Target, an Asp23/Gls24 family envelope stress response protein from Bacillaceae: MSEGALLRVGDISTLGKVEIAPEVLEVIASIAAEKVPGVASMRGNFASDVAERLGKKTHGKGIKLELSEKAVDIEVYIVITFGYTIPTIAKQLQEHVKQAIETMTGIRISQVNVHVVGVNTIPAAEGQKAEDTE

Starting design, a 74-residue minibinder: MIELKDLEKYKDKFPLAYQQAANLIEFSEKFLPDAKVSYVEEDNILKIILQLSENLKIEAYAKDGIIYIQLKED

Predicted complex (target, then binder):
Amino acid sequence: MSEGALLRVGDISTLGKVEIAPEVLEVIASIAAEKVPGVASMRGNFASDVAERLGKKTHGKGIKLELSEKAVDIEVYIVITFGYTIPTIAKQLQEHVKQAIETMTGIRISQVNVHVVGVNTIPAAEGQKAEDTE
Amino acid sequence: MIELKDLEKYKDKFPLAYQQAANLIEFSEKFLPDAKVSYVEEDNILKIILQLSENLKIEAYAKDGIIYIQLKED
């Protein structure tokens, strides 16, 4: 029987001995990041876009893990919504991702690096709903 | 959807799984309020399930003092 890519984090988890699939961490981080106001979307990479078009399942879009024996570092790639400030989004995103992972796994996150790779201008249309009840 | 109080009967028998239930419920309430948390007891293991979408879930359980957290896809 093959366990595959379970991550053993017993030395860095406050929950004791934990074995966690790395894709769980990626999914948790992506979910938490998407909840930050001003994050329009997570930016997939070319490989994940191709896999999805071939019917393969991809998870944790926009998340890259850097793993060590003592810590987990996370790179997050996002498209922001026009009108939000990057420093505010970055601080909230760092807090959300750390909190989500620590809550579920007890793993302390060393750093969360936020990469803004685009800006979405569509939200202005949603906030300017026309009064067209004629 | 379960609440942690629904699992109180397992707190003494499956303390690590009970803790994972608390963790998954807290995560769900904060980040995925529409997600379902459920559980299955089989083979003397209490498995906690967070349904992320129709065909994707996180499963957590404890065996021999080790907590396992895995992503499952249908």

The site has two parts. Target residues 17 to 21 offer a strand edge, which pairs with the binder's fourth strand through Ile67 and Ile69. Beside it, target helices present a largely nonpolar surface, including Val24, Val27, Ile28, Ile31, Ala100 and Met104, much of it facing the binder's second helix.

All structures and outcomes here are computed, and none is measured. Each variant is built on the incumbent, the best design so far, and compared with it. Substitutions are always in the binder.

## Positions 32 and 73

What follows from asparagine in place of Leu32 and aspartate in place of Glu73? The ranking is about the same, and the starting design stays. Asn32 lies against target Ile31 as leucine does. Asp73 keeps the hydrogen bond to target His59 and forms a salt bridge with target Lys57, without evident benefit.

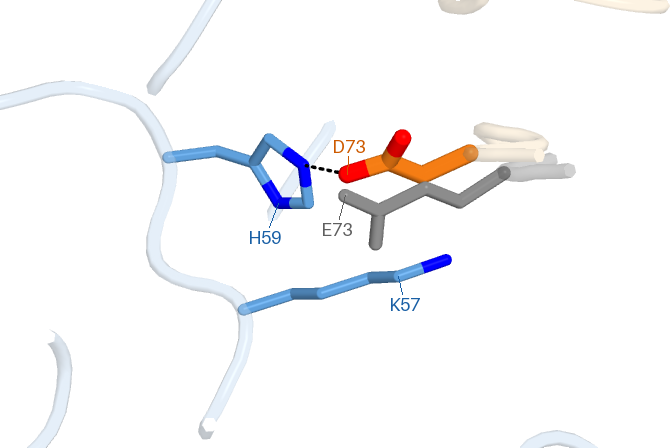
Aspartate in place of Glu73 near target Lys57 and His59, with the old side chain gray, the new one orange and target residues blue. Here and below, any dashes link polar atoms that lie close in one sampled model; the text follows the consensus of the predictions, so the two can differ.

## Positions 56 and 69

How does the design fare with isoleucine in place of Leu56 and proline in place of Ile69? It ranks far worse, with no reliable binding arrangement. In the incumbent, Leu56 touches target His59, and the backbone of Ile69 hydrogen-bonds to target Glu19 and Ala21. Proline lacks an amide hydrogen, so disrupted strand pairing is the likely cause, although the substitutions are not separated.

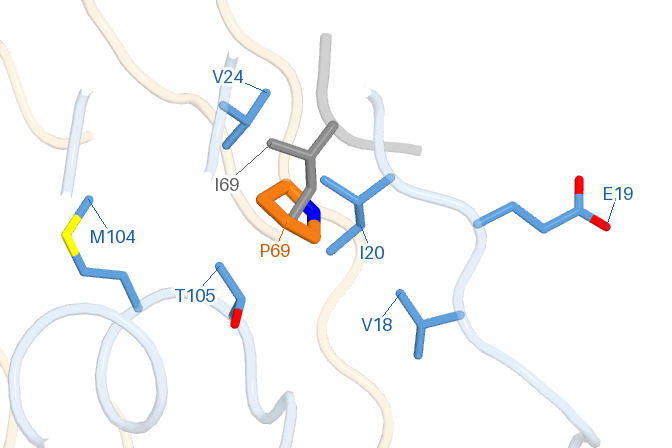
Proline in place of Ile69, with target Glu19, Ile20 and Val24.

## Positions 1 and 70

What about glycine in place of Met1 and glutamate in place of Gln70? The calculation favors this variant, and both substitutions enter the incumbent. Position 1 has no lasting target contact in either form, and Glu70, like glutamine, only grazes target Leu6, Ala21 and Val24. The contacts do not explain the gain.

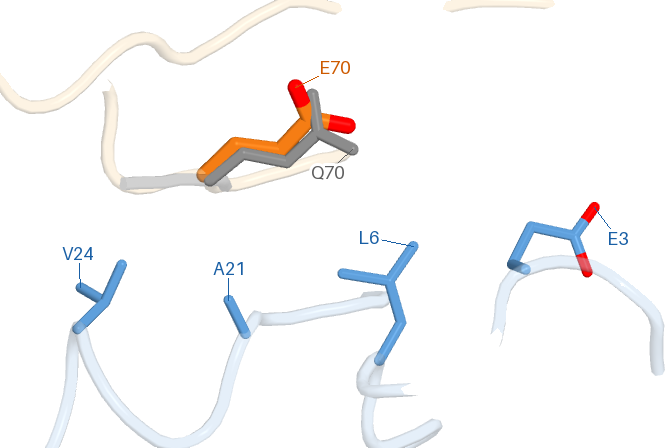
Glutamate in place of Gln70, with target Glu3, Leu6, Ala21 and Val24.

## Positions 24, 30, 52 and 70

What is the effect of phenylalanine in place of Leu24, valine in place of Lys30, arginine in place of Leu52 and alanine in place of Glu70? Predicted affinity falls. Phe24 still meets target Met104, but Val30 gives up the contact with target Gln99, and Ala70 no longer brushes target Leu6. Arg52 loses leucine's light touch on target Val27 and Ile31, plausibly because a charge suits those nonpolar neighbors poorly.

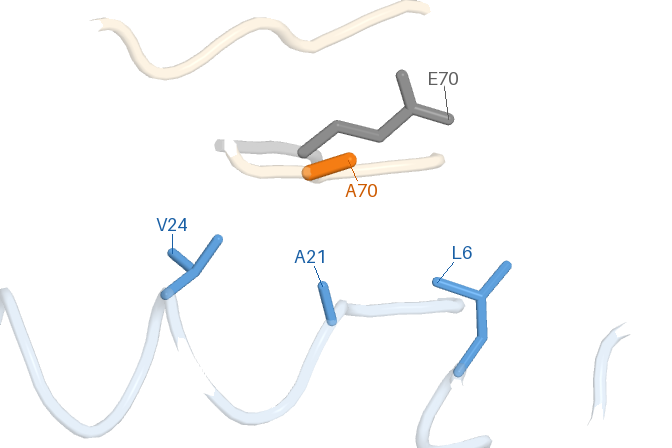
Alanine in place of Glu70, with target Leu6, Ala21 and Val24.

## Positions 31, 67, 71 and 73

Where does a variant rank with tyrosine in place of Phe31, leucine in place of Ile67, lysine in place of Leu71 and isoleucine in place of Glu73? Far worse than the incumbent. Tyr31 trades target His96 for Lys35, while Leu67 preserves the strand pairing. Lys71 keeps target Glu23 but loses Val27 and His59, and Ile73 forfeits the polar links to target Lys57 and His59. The weakened hold at this end of the strand may explain much of the drop.

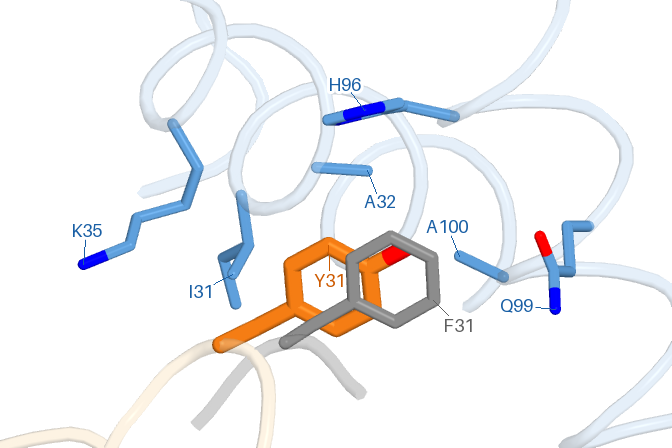
Tyrosine in place of Phe31, with target Ala32, Lys35, His96 and Ala100.

## Positions 20, 27, 30 and 50

What happens with leucine in place of Gln20, tyrosine in place of Phe27, asparagine in place of Lys30 and phenylalanine in place of Leu50? Predicted affinity falls sharply. Tyr27 hydrogen-bonds to the backbone of target Ala100 and reaches Thr103, but loses Ile31. The other new side chains make no sustained target contact, and binder Phe31 leaves target Ala32. The added hydrogen bond apparently cannot offset the disturbed packing.

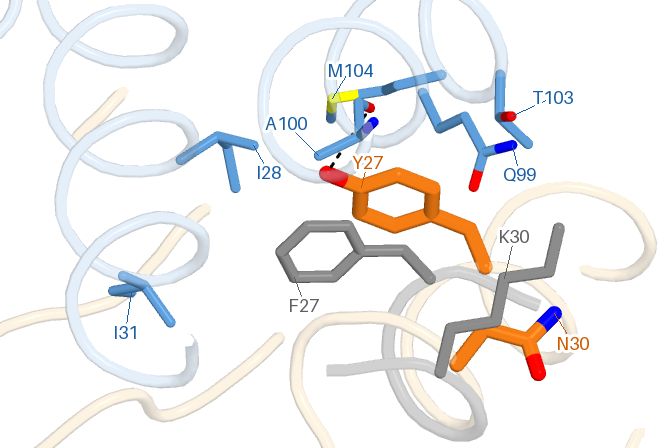
Tyrosine in place of Phe27 and asparagine in place of Lys30, with target Ile31, Gln99 and Ala100.

## Positions 23, 52, 67 and 71

What comes of phenylalanine in place of Asn23, alanine in place of Leu52, glutamate in place of Ile67 and valine in place of Leu71? The variant is strongly disfavored, and the calculation cannot place it on the target with confidence. Glu67 would bring a charge to where isoleucine covers target Val18, and the smaller Ala52 and Val71 could leave gaps near target Val27. Without a dependable structure, no single substitution can be blamed.

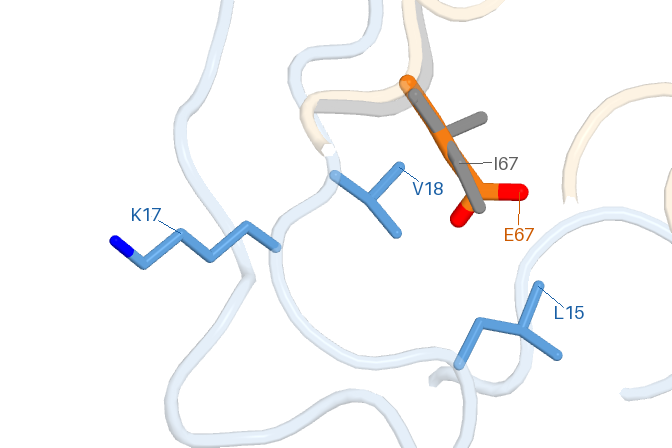
Glutamate in place of Ile67, laid onto the earlier design's pose, with target Leu15, Lys17 and Val18.

## Positions 26 and 68

Does the ranking move with lysine in place of Glu26 and lysine in place of Tyr68? Hardly, and the incumbent stays. Lys26 touches target Thr103 despite the reversed charge. Lys68 exchanges tyrosine's packing against target Leu6 and Glu19 for a salt bridge to Glu19, which appears to be an even trade.

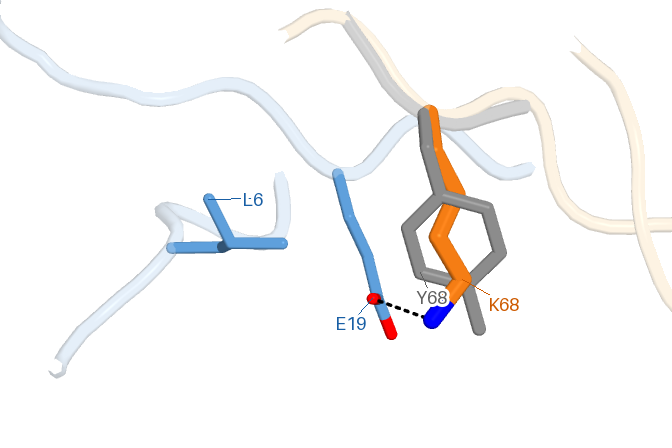
Lysine in place of Tyr68, with target Leu6 and Glu19.

## Positions 26 and 68 again

And with lysine in place of Glu26 alongside histidine in place of Tyr68? Predicted affinity is again essentially unchanged. Lys26 stays on target Thr103, while His68 loses target Leu6 but rests against Glu19 and hydrogen-bonds to it. Position 68 seems to accept several ways of meeting this glutamate.

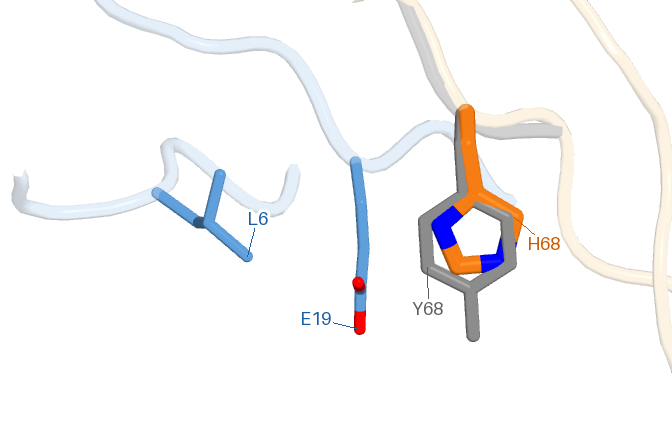
Histidine in place of Tyr68, with target Leu6 and Glu19.

## Positions 27, 52, 67 and 68

How do tryptophan in place of Phe27, tyrosine in place of Leu52, phenylalanine in place of Ile67 and lysine in place of Tyr68 fare together? They rank far worse. Trp27 keeps phenylalanine's partners, adding target Thr103 and a hydrogen bond to the Ala100 backbone. Tyr52 presses closer to target Val27 and Ile31, Phe67 adds target Leu15, and Lys68 again pairs with target Glu19. These contacts do not account for the loss, though the larger rings may crowd the interface or strain the binder.

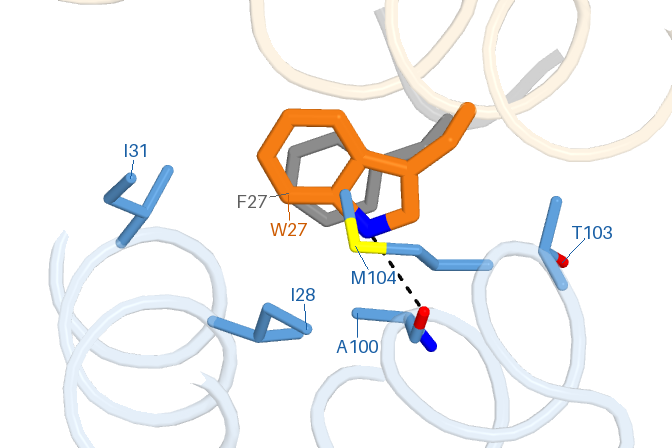
Tryptophan in place of Phe27, with target Ile28, Ile31, Ala100, Thr103 and Met104.

## Positions 23, 27, 31 and 71

What results from serine in place of Asn23, isoleucine in place of Phe27, leucine in place of Phe31 and glutamine in place of Leu71? A large fall in predicted affinity. Ile27 loses target Ile28 and Ile31, and Leu31 retains only target Ala100, suggesting that these shorter side chains cannot span the target helices as the rings do. Gln71 also loses target Val27 and His59, while Ser23 merely skims target Thr103.

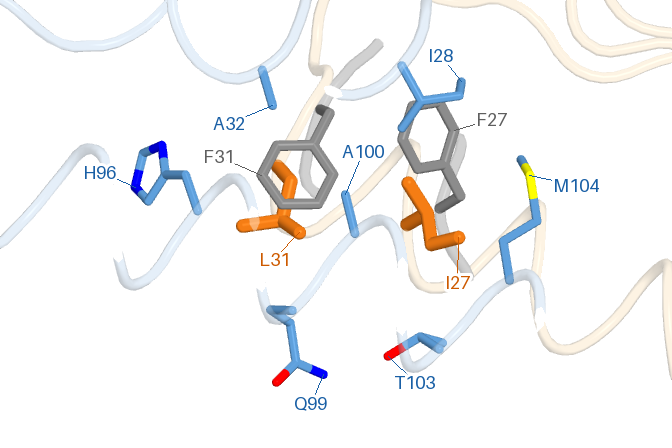
Leucine in place of Phe31 and isoleucine in place of Phe27, with target Ile28, Ala32, His96 and Ala100.

## Positions 31, 52, 69 and 71

What does the calculation make of serine in place of Phe31, phenylalanine in place of Leu52, leucine in place of Ile69 and phenylalanine in place of Leu71? It strongly disfavors them. Ser31 abandons target Ala32, His96 and Ala100, making the missing ring a likely cause. Leu69 keeps its backbone bonds but shifts from target Val24 to Thr105. Phe52 settles against target Val27, and Phe71 keeps leucine's partners.

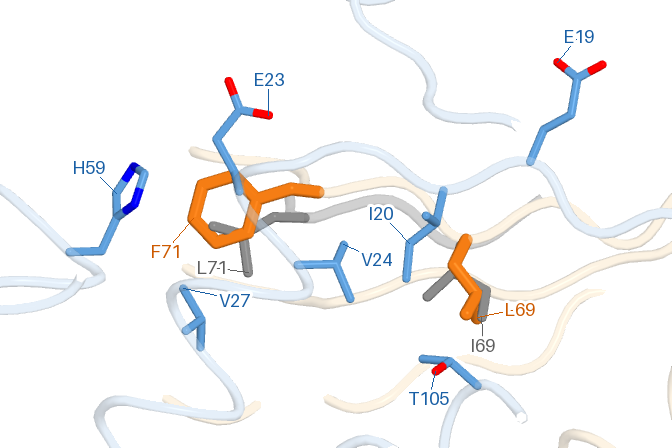
Leucine in place of Ile69 and phenylalanine in place of Leu71, with target Ile20, Val24, Val27, His59 and Thr105.

## Positions 30 and 69

What about arginine in place of Lys30 and valine in place of Ile69? The variant ranks worse. Arg30 hydrogen-bonds to target Gln99, where lysine packs, and Val69 keeps both the strand pairing and the contacts with target Ile20 and Val24. No lost partner explains the result, but valine, one carbon smaller, may fill the space less snugly.

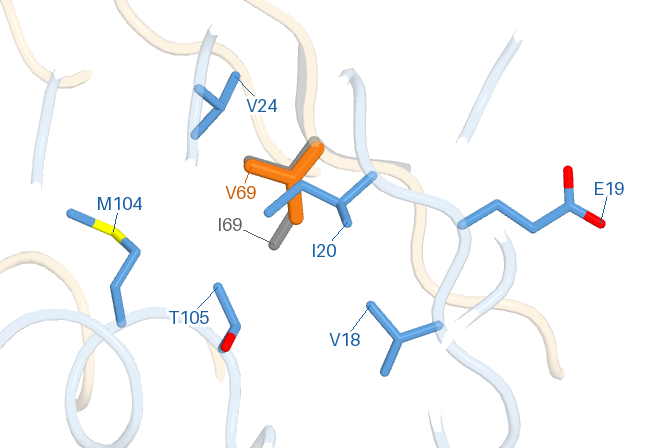
Valine in place of Ile69, with target Glu19, Ile20 and Val24.

## Positions 27 and 56

What changes with glutamate in place of Phe27 and tyrosine in place of Leu56? Predicted affinity falls steeply. Glu27 touches only target Thr103, leaving Ile28, Ile31, Ala100 and Met104, a patch that probably offers a carboxylate nothing in return for shedding its water. Tyr56 moves from target His59 to Val27, and the hydrogen bond from binder Glu73 to target His59 disappears.

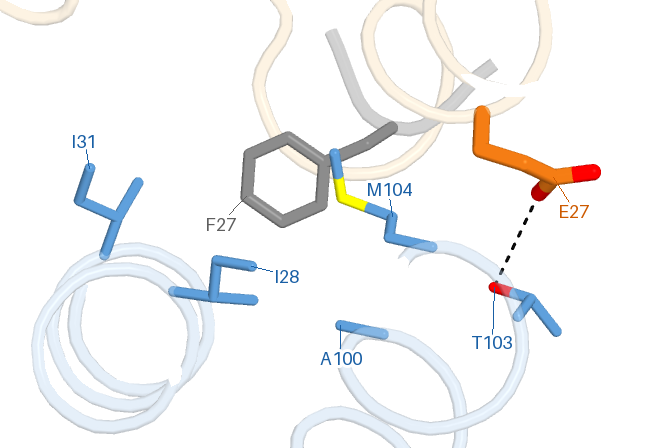
Glutamate in place of Phe27, with target Ile28, Ile31, Ala100, Thr103 and Met104.

## Positions 21, 32, 68 and 70

How does a variant compare with glycine in place of Ala21, alanine in place of Leu32, histidine in place of Tyr68 and lysine in place of Glu70? It ranks about level, leaving the incumbent in place. Binder position 21 makes no regular target contact, Ala32 eases away from target Ile31, and His68 again hydrogen-bonds to target Glu19. Lys70 only brushes the target, so these positions appear to be forgiving.

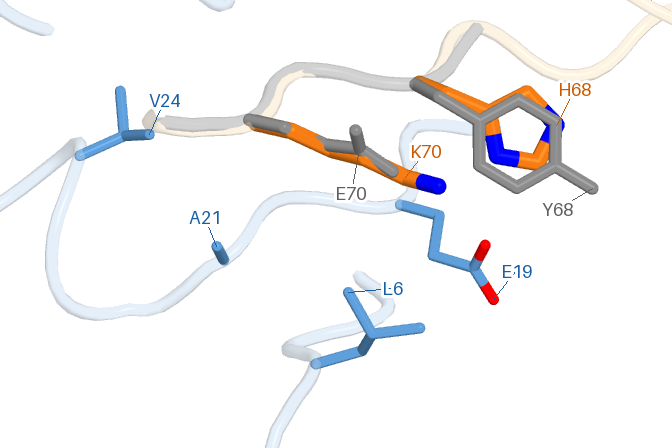
Histidine in place of Tyr68 and lysine in place of Glu70, with target Leu6, Glu19, Ala21 and Val24.

## Positions 20, 23, 26 and 68

What follows from methionine in place of Gln20, phenylalanine in place of Asn23, lysine in place of Glu26 and lysine in place of Tyr68? Predicted affinity rises, and all four enter the incumbent. Where asparagine barely reaches the target, Phe23 nestles against target Val9, Asp11, Ile12, Thr103 and Met104. Met20 only grazes target Leu15, Lys26 leaves target Thr103, and Lys68 forms its salt bridge with target Glu19.

The two lysines alone leave the ranking level, which points to positions 20 and 23. The contacts suggest Phe23, though no variant isolates it. Its earlier, disfavored appearance may reflect the accompanying substitutions.

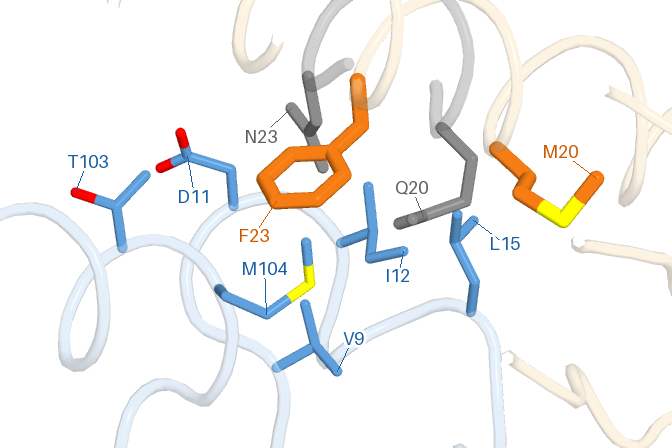
Phenylalanine in place of Asn23 and methionine in place of Gln20, with target Val9, Asp11, Ile12, Leu15, Thr103 and Met104.

## The resulting design

The best design overall: GIELKDLEKYKDKFPLAYQMAAFLIKFSEKFLPDAKVSYVEEDNILKIILQLSENLKIEAYAKDGIIKIELKED

It carries Gly1, Met20, Phe23, Lys26, Lys68 and Glu70, ranks far better than the start, and has a confidently predicted interface.

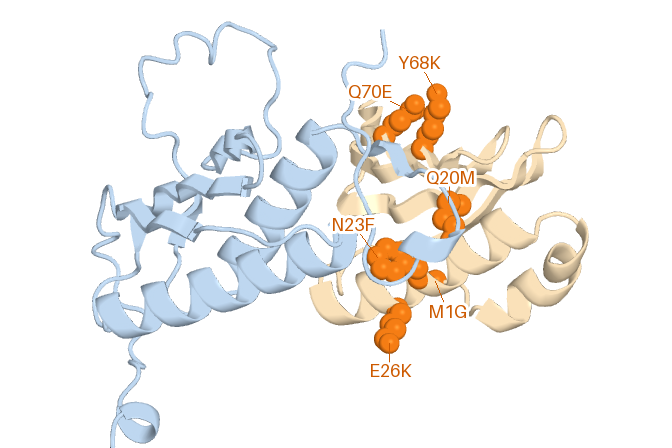
The whole final complex, target pale blue and binder pale orange, with side chains that differ from the start as orange spheres.

## What the target asks of a binder

The predictions favor an intact strand pairing, with binder Ile67 over target Val18 and Ile69 against target Ile20 and Val24, followed by nonpolar Leu71 against target Val27 and His59. On the binder's helix they favor phenylalanines: Phe27 between target Ile28, Ala100 and Met104, Phe31 beside target Gln99 and Ala100, and Phe23 reaching the target loop around Val9 and Ile12. Binder positions 26, 32 and 68 are more permissive, with tyrosine, histidine and lysine all acceptable opposite target Glu19.

Because substitutions come in groups, the cautions are inferences. The calculation disfavors variants with proline in the paired strand, charges against nonpolar patches, or replacements for Phe27 and Phe31, whether larger, smaller or more polar. An extra hydrogen bond or salt bridge is no assurance of a better ranking, so the predictions favor keeping the nonpolar fit and extending it onto neighboring target surface.